Student: How does a binder grip a site where greasy side chains sit among charges and polar loops? The target is a GyrI-like domain-containing protein from Wielerella bovis: MQTTLPVFRVAGLHAIIRVAHQADDLAALWQNWLQGSLKDTLPAFSKTVYCVRYDYQVDGSFSVIIGYLMANDTELEATVNDVWLPSQQYQVYTLSEKQYSAALSVWTQIAQGDLSRRFQADFESYPAFGDARVYVGIEGQVDISEEF

The starting design is a helical minibinder of 68 residues: NDDDDDAEGEELFSLAQLIRLRRLFQKVVRDGDDTELQRMLAGMSPEQRRAARKKLRRFKRQRRRQRQ

This is the structural model for those sequences.
């Protein structure tokens, strides 16, 4: 399934995911999110947890934020990181389980496939109810009139 | 009891709808303009409208707490 989403903001806990240590770095970030207070104190619009991949580097490293959908004008404490996902088209994958380990197998499939990725921002969604999903930004025509 | 289940009803909305609701809630709180929100709500099911109005109340409470 494919969908187009407008610009949106996610705010939460940040880490850099190193090429040779991706599984460990992701596990540590998730552990820190679950053990920390941000999940309880952030002024979240929705309780769905997002895991956003962005700032892809040539060496294969990238940034991740685990957090919530955030209102555009919400002021955040200096220690809270945010990212703005661009308006883009996504290829969508439904996860078999609502946990990030199921997303890792999907990312492996994506890396082995021929999807025309944009490498701007991609994300996973983990709602309280319903399916978890992976959204991968893909090349495509975006309706510019809605962005203005 | 409505306040105890913040995530309840979220499955009624697509991600695109949640992003749009967030923008429309900001217009209501910031500008007092609910015209587009009421138009969106008019196209929703009764269940969706109830869930959206519950989210709006929570959104307003969060904004008041930030100002205090």
């Amino acid at each position: 399934m494919q969908t187009t989403l407008p610009v949106f903001r996610v705010a939460g806990l940040h880490a850099i995911i190193r090429v040779a240590h991706q599984a460990d770095d992701l596990a540590a970030l998730w552990q820190n999110w679950l053990q920390g207070s941000l999940k309880d104190t952030l002024p979240a619009f929705s309780k769905t947890v997002y895991c956003v991949r962005y700032d892809y580097q040539v060496d294969g490293s990238f940034s991740v934020i685990i957090g919530y959908l955030m209102a555009n004008d919400t002021e955040l404490e200096a220690t809270v990181n945010d990212v703005w996902l661009p308006s883009q088209q996504y290829q969508v994958y439904t996860l078999s389980e609502k946990q990030y380990s199921a997303a890792l197998s999907v990312w492996t499939q994506i890396a082995q496939g021929d999807l025309s990725r944009r490498f701007q921002a991609d994300f996973e969604s983990y709602p309280a109810f319903g399916d978890a999903r992976v959204y991968v930004g893909i090349e495509g025509q975006v309706d510019i009139s809605e962005e203005f | 009891n409505d306040d105890d289940d913040d995530a309840e009803g979220e499955e009624l909305f697509s991600l695109a709808q949640l992003i749009r609701l967030r923008r429309l809630f900001q217009k209501v709180v910031r500008d007092g303009d609910d015209t587009e929100l009421q138009r969106m709500l008019a196209g929703m099911s009764p269940e969706q409208r109830r869930a959206a109005r519950k989210k709006l109340r929570r959104f307003k409470r969060q904004r008041r707490r930030q100002r205090q």

Tutor: It has to cover nonpolar surface while giving partners to any polar groups it buries. The structures and binding changes here are all computed predictions, not laboratory measurements. Substitutions are always in the binder, and the residues they touch belong to the target.

Student: Take Q26→F with R30→L. In helix 2, Q26 lies against the target's A71 and hydrogen-bonds to the N72 backbone, while R30 forms a salt bridge with D73.

Tutor: That mutant ranks worse, so the starting design remains our template, the best so far. Its placement on the target is uncertain, but neither new side chain could make the old polar bonds, which may explain the loss.

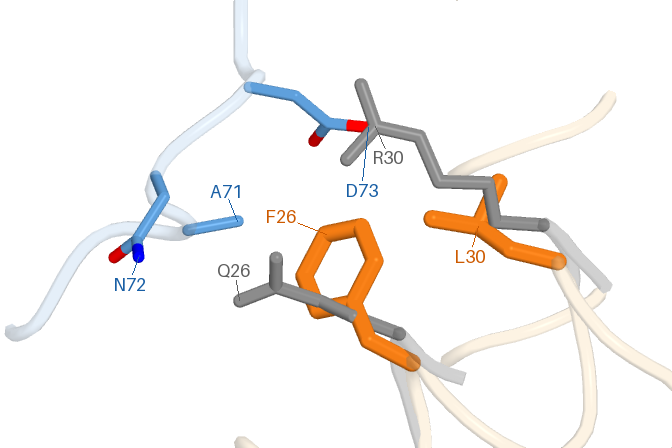
Q26→F and R30→L near target A71, N72 and D73, with old side chains gray, new ones orange and target residues blue. Only one of the repeated predictions is pictured each time, with dashes for its possible hydrogen bonds; only those that persist from model to model count as bonds in the text.

Student: What about E11→W, R22→V and R63→K? E11 touches the target's F129, R22 lies across F45, L69 and A71 and hydrogen-bonds to N72, and R63 pairs with D73.

Tutor: Predicted affinity increases greatly, and this becomes the template. W11 meets F129, V22 keeps the nonpolar contacts without the N72 bond, and K63 retains the salt bridge while adding a hydrogen bond to T74. Nonpolar side chains plausibly suit those greasy patches better than charged ones, though no substitution can be credited alone.

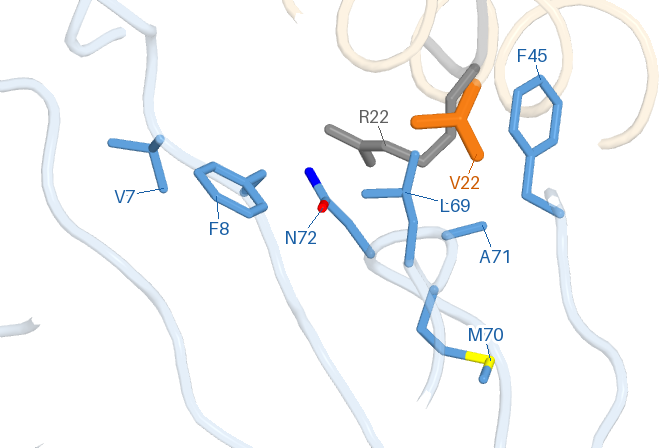
R22→V among target F45, L69, A71 and N72.

Student: And A16→Y with V22→S? A16 only grazes the target's L5, and V22 rests on F45, L69 and A71.

Tutor: It ranks about the same, and the template stays. Y16 reaches L5 and P6, while S22 loses L69. A gain may offset a loss, or both may matter little.

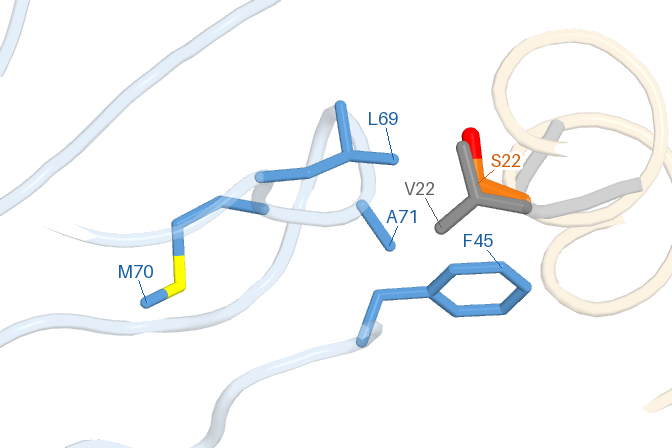
V22→S beside target F45, L69, M70 and A71.

Student: I19 sits against the target's L5, P6 and F8, and K63 bonds to D73 and T74. What do I19→M and K63→L do?

Tutor: The mutant is expected to be a much weaker binder. M19 keeps those contacts and adds L69, but L63 merely brushes T74. Losing the lysine's salt bridge and hydrogen bond seems the likelier cause.

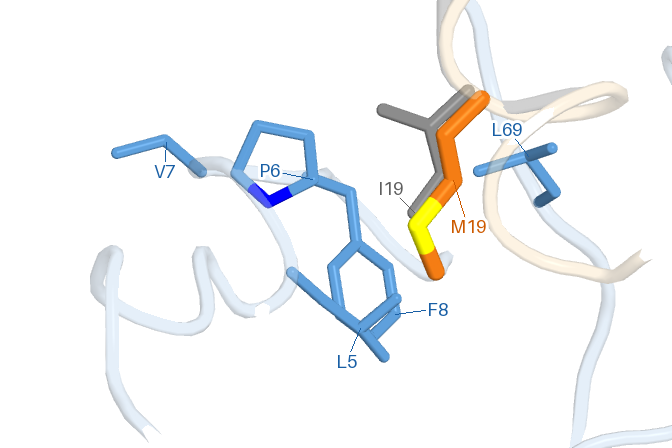
I19→M among target L5, P6, F8 and L69.

Student: Consider E10→Y, L18→I and Q62→V. E10 hydrogen-bonds to the target's S46, L18 skims F45 and L69, and Q62 touches P43 and bonds to the A44 backbone.

Tutor: Together they are expected to hurt. Y10 and V62 still touch S46 and P43, respectively, but lose their hydrogen bonds. I18 settles against F45, while the binder's L21 and F25 leave that ring and K55 loses its bond to the F45 backbone. The new packing probably fails to repay these losses.

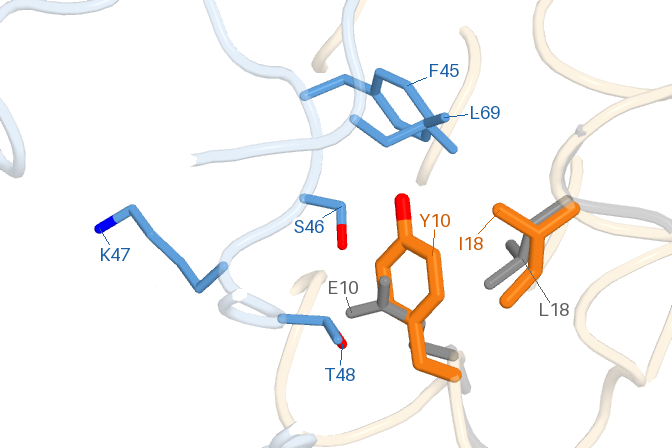
E10→Y and L18→I near target F45, S46 and L69.

Student: How about R23→L, F59→K and Q62→L? R23 bonds to the target's V7 backbone. In helix 4, F59 covers F45 and A71, and Q62 meets P43 and A44.

Tutor: This ranks far worse. L23 hardly reaches N72, neither K59 nor L62 holds a lasting contact, and the binder's Q26 and K63 lose hydrogen bonds too. Putting a charge where a ring covered nonpolar surface may help loosen helix 4.

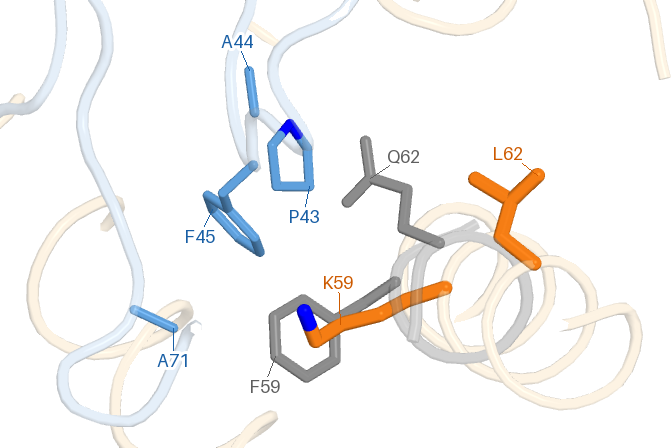
F59→K and Q62→L near target P43, A44, F45 and A71.

Student: In the template, Q26 lies along the target's A71, N72 and D73, hydrogen-bonding to the latter two, and K63 holds D73 and T74. What follows from Q26→I and K63→Q?

Tutor: Predicted affinity decreases. I26 touches A71 and N72 without hydrogen bonds, and Q63 only grazes T74. This loop seems to favor polar partners, including a positive charge for its aspartate.

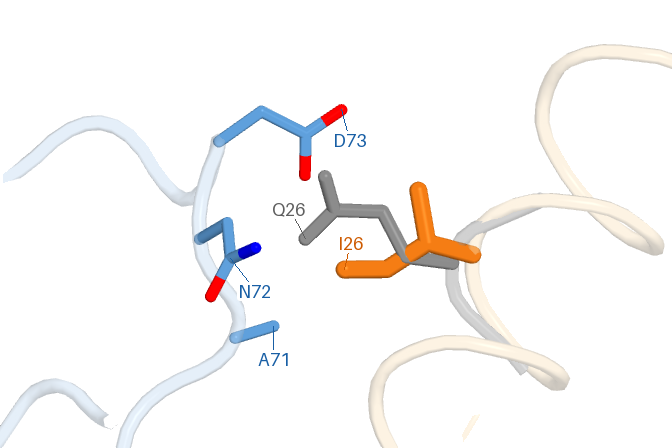
Q26→I beside target A71, N72 and D73.

Student: Suppose Q26→I comes with L15→K and F25→S. Besides Q26's loop contacts, L15 nestles among the target's L5, Y50, F123 and Y135, and F25 touches F45.

Tutor: That is expected to be a far weaker binder. No reliable bound arrangement emerges, so the new contacts are unknown. Burying lysine in a largely aromatic pocket would be costly, though the other substitutions may contribute.

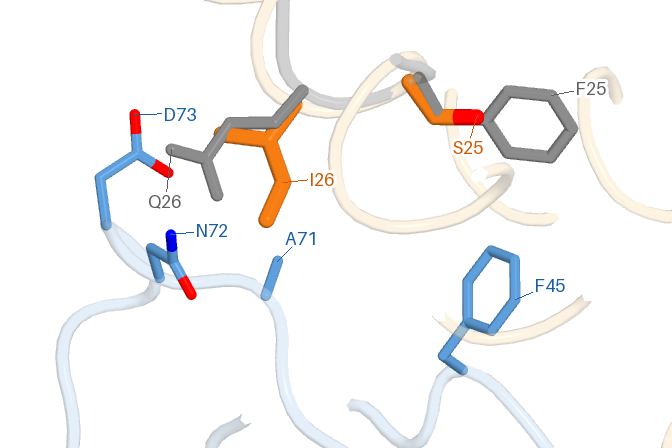
Q26→I and F25→S laid onto the template's pose, near target F45, A71, N72 and D73.

Student: What of E10→D and Q66→A? E10 bonds to the target's S46, while Q66 touches P43 and bonds to the E75 backbone.

Tutor: Predicted affinity is essentially unchanged, and neither is kept. D10 still bonds to S46 and adds the K47 backbone, whereas A66 makes no stable contact. A shorter acid apparently serves, and Q66 may be dispensable.

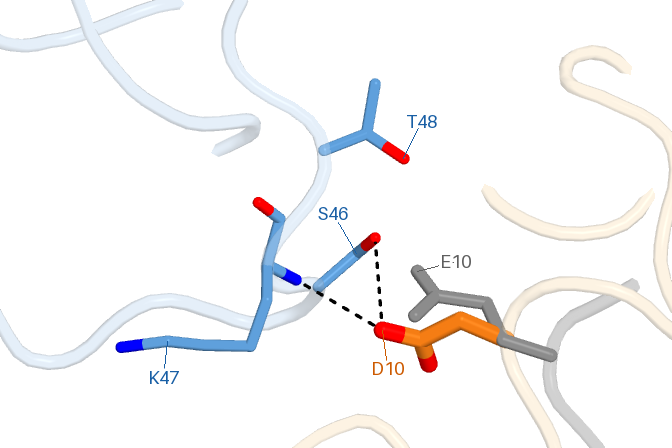
E10→D beside target S46, K47 and T48.

Student: And E10→Y, W11→F and L15→F? E10 bonds to the target's S46, W11 leans on F129, and L15 occupies the pocket of L5, Y50, F123 and Y135.

Tutor: These are expected to hurt badly. The mutant cannot be placed with confidence, so contacts offer no explanation. Phenylalanine might fit the leucine's pocket poorly, but E10→Y also appears in an earlier mutant that ranks worse.

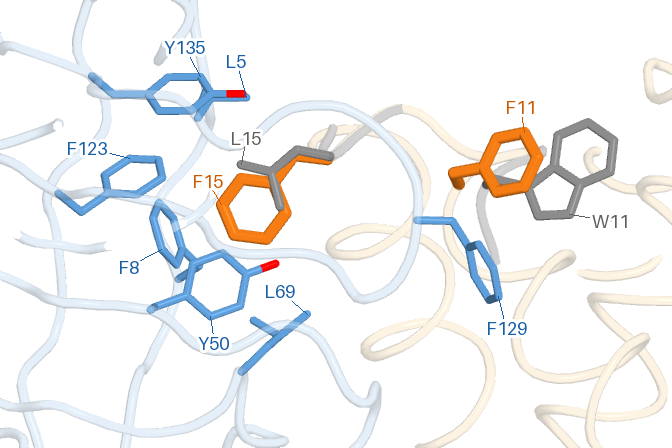
L15→F and W11→F near target L5, Y50, F123, F129 and Y135.

Student: Q26 hydrogen-bonds to the target's N72 and D73, while R30 now scarcely reaches D73. How do Q26→E and R30→K fare?

Tutor: The mutant ranks level with the template, which stays. E26 keeps the backbone hydrogen bonds despite bringing a like charge near D73, and K30 remains marginal. Glutamine's shape and bonding, largely preserved here, may be what counts.

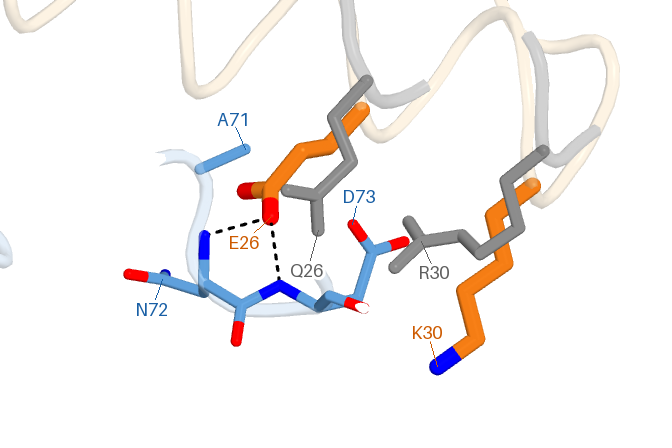
Q26→E and R30→K beside target A71, N72 and D73.

Student: What about E8→R with V22→L? The binder's E8 has no steady partner, and V22 touches the target's F45, L69 and A71.

Tutor: This is expected to be a stronger binder and becomes the template. R8 lies against F129, and L22 keeps valine's partners. The binder's A7, W11 and I19 gain contacts with F129, G130 and L69, respectively, although L21 and F59 leave F45 and Q26 packs less against D73. Better coverage around F129 or leucine's extra bulk could be responsible.

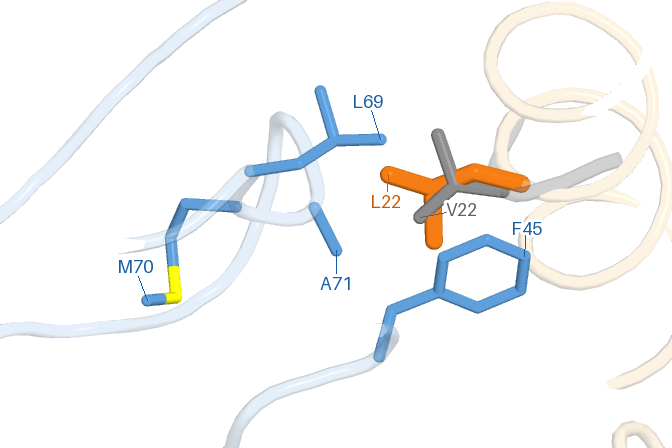
V22→L among target F45, L69, M70 and A71.

Student: E10 now bonds to the target's S46 and T48, and L18 rests on F45. What happens with E10→Q and L18→V?

Tutor: Predicted affinity holds about steady, so neither carries forward. Q10 keeps the S46 bond and V18 still meets F45, suggesting that hydrogen bonding matters more than negative charge at position 10.

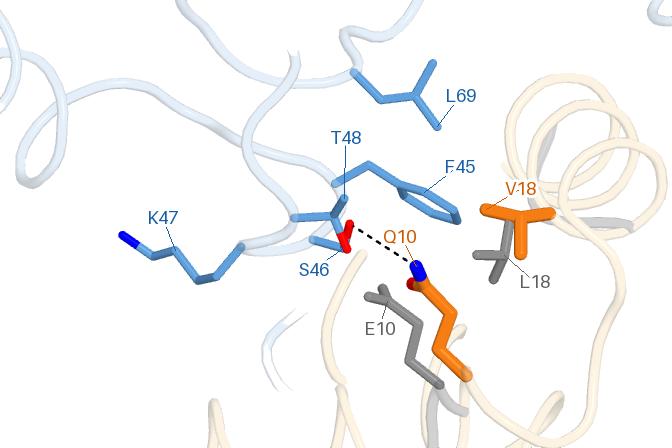
E10→Q and L18→V near target F45, S46 and T48.

Student: Take I19→W and R23→Y. I19 contacts the target's L5, P6, F8 and L69, while R23 now bonds to the E146 backbone and lies along E147 and F148.

Tutor: The pair ranks far worse. W19 keeps P6 and F8 and bonds to the V7 backbone, but loses L5 and L69. Y23 finds no lasting partner. Tryptophan may be too bulky here, and losing arginine's hold on the target's acidic tail could add to the cost.

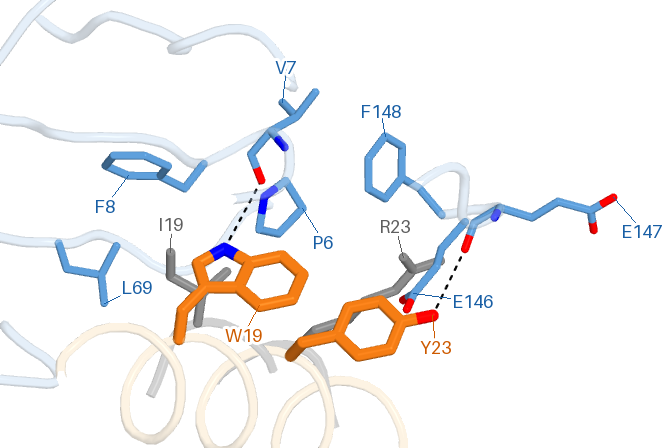
I19→W and R23→Y near target P6, V7, F8, L69 and E146 to F148.

Student: How about A7→L, E10→K and K55→G? A7 touches the target's F129, E10 bonds to S46 and T48, and K55 lies on F45 and bonds to its backbone.

Tutor: Predicted affinity decreases sharply. L7 has no stable contact, K10 only skims F129, and G55 hardly meets F45. The binder's R8, L15 and I19 also lose contacts, suggesting that helix 1 shifts and disturbs its neighbors.

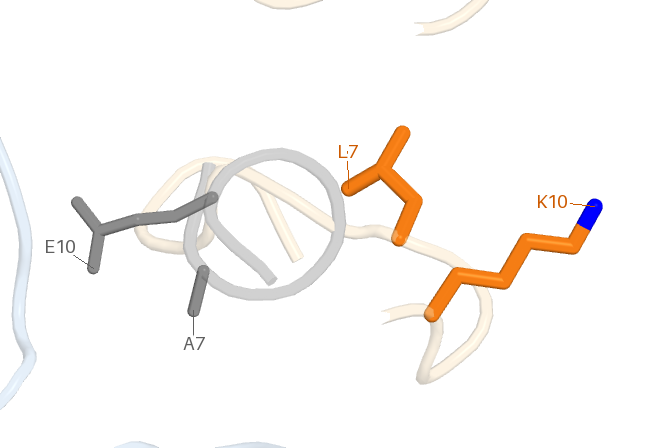
E10→K and A7→L, with the old binder laid onto the new pose and no target residue close enough to draw.

Student: And W11→M, Q26→Y and K55→N? W11 covers the target's F129 and G130, Q26 touches A71 and N72 and bonds to D73, and K55 holds F45.

Tutor: They are expected to hurt greatly. M11 keeps only F129, Y26 touches A71 and D73 but moves its hydrogen bond to T74, and N55 just brushes F45. The binder's R58 takes over the F45 backbone bond, apparently without making up for the combined losses.

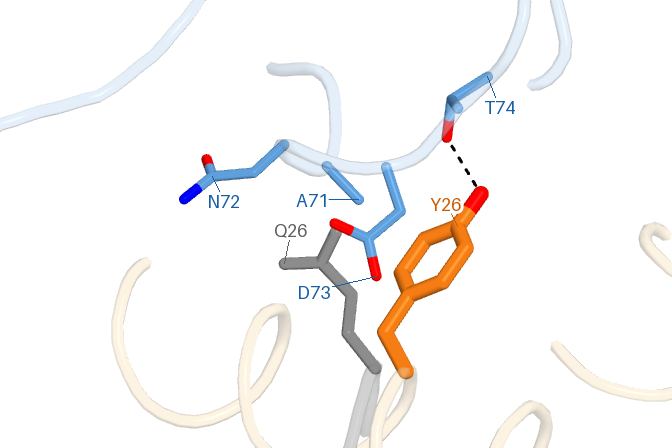
Q26→Y beside target A71, N72, D73 and T74.

Student: Which design comes out best overall?

Tutor: The template carrying E8→R, E11→W, R22→L and R63→K. It ranks far better than the start, with a confidently predicted interface: NDDDDDARGEWLFSLAQLIRLLRLFQKVVRDGDDTELQRMLAGMSPEQRRAARKKLRRFKRQKRRQRQ

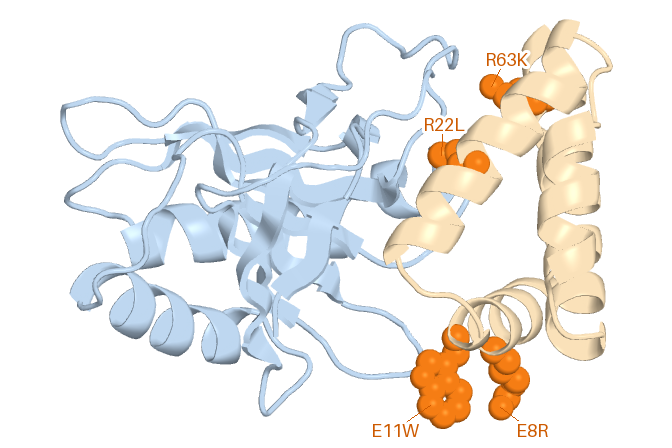
The final complex, with the target pale blue, the binder pale orange and side chains that differ from the start as orange spheres.

Student: So what does this target want from a binder?

Tutor: Because substitutions come in groups, each position's preference is an inference. The predictions favor an aliphatic core on helix 2: L15 in the pocket by the target's Y50, F123 and Y135, I19 against P6 and F8, and L22 across F45, L69 and A71. The binder's L18, F25 and F59 extend that nonpolar cover, while W11 and R8 lie against the target's F129.

Around the core, they favor polar side chains: a hydrogen-bonding acid or amide at position 10 for the target's S46, a glutamine-like residue at 26 and a positive charge at 63 for the D73 loop, K55 and Q62 for the backbone of F45 and A44, and R23 for the tail. They disfavor charge at 15 or 59, large rings at 15 or 19, and trading those polar anchors for greasy side chains.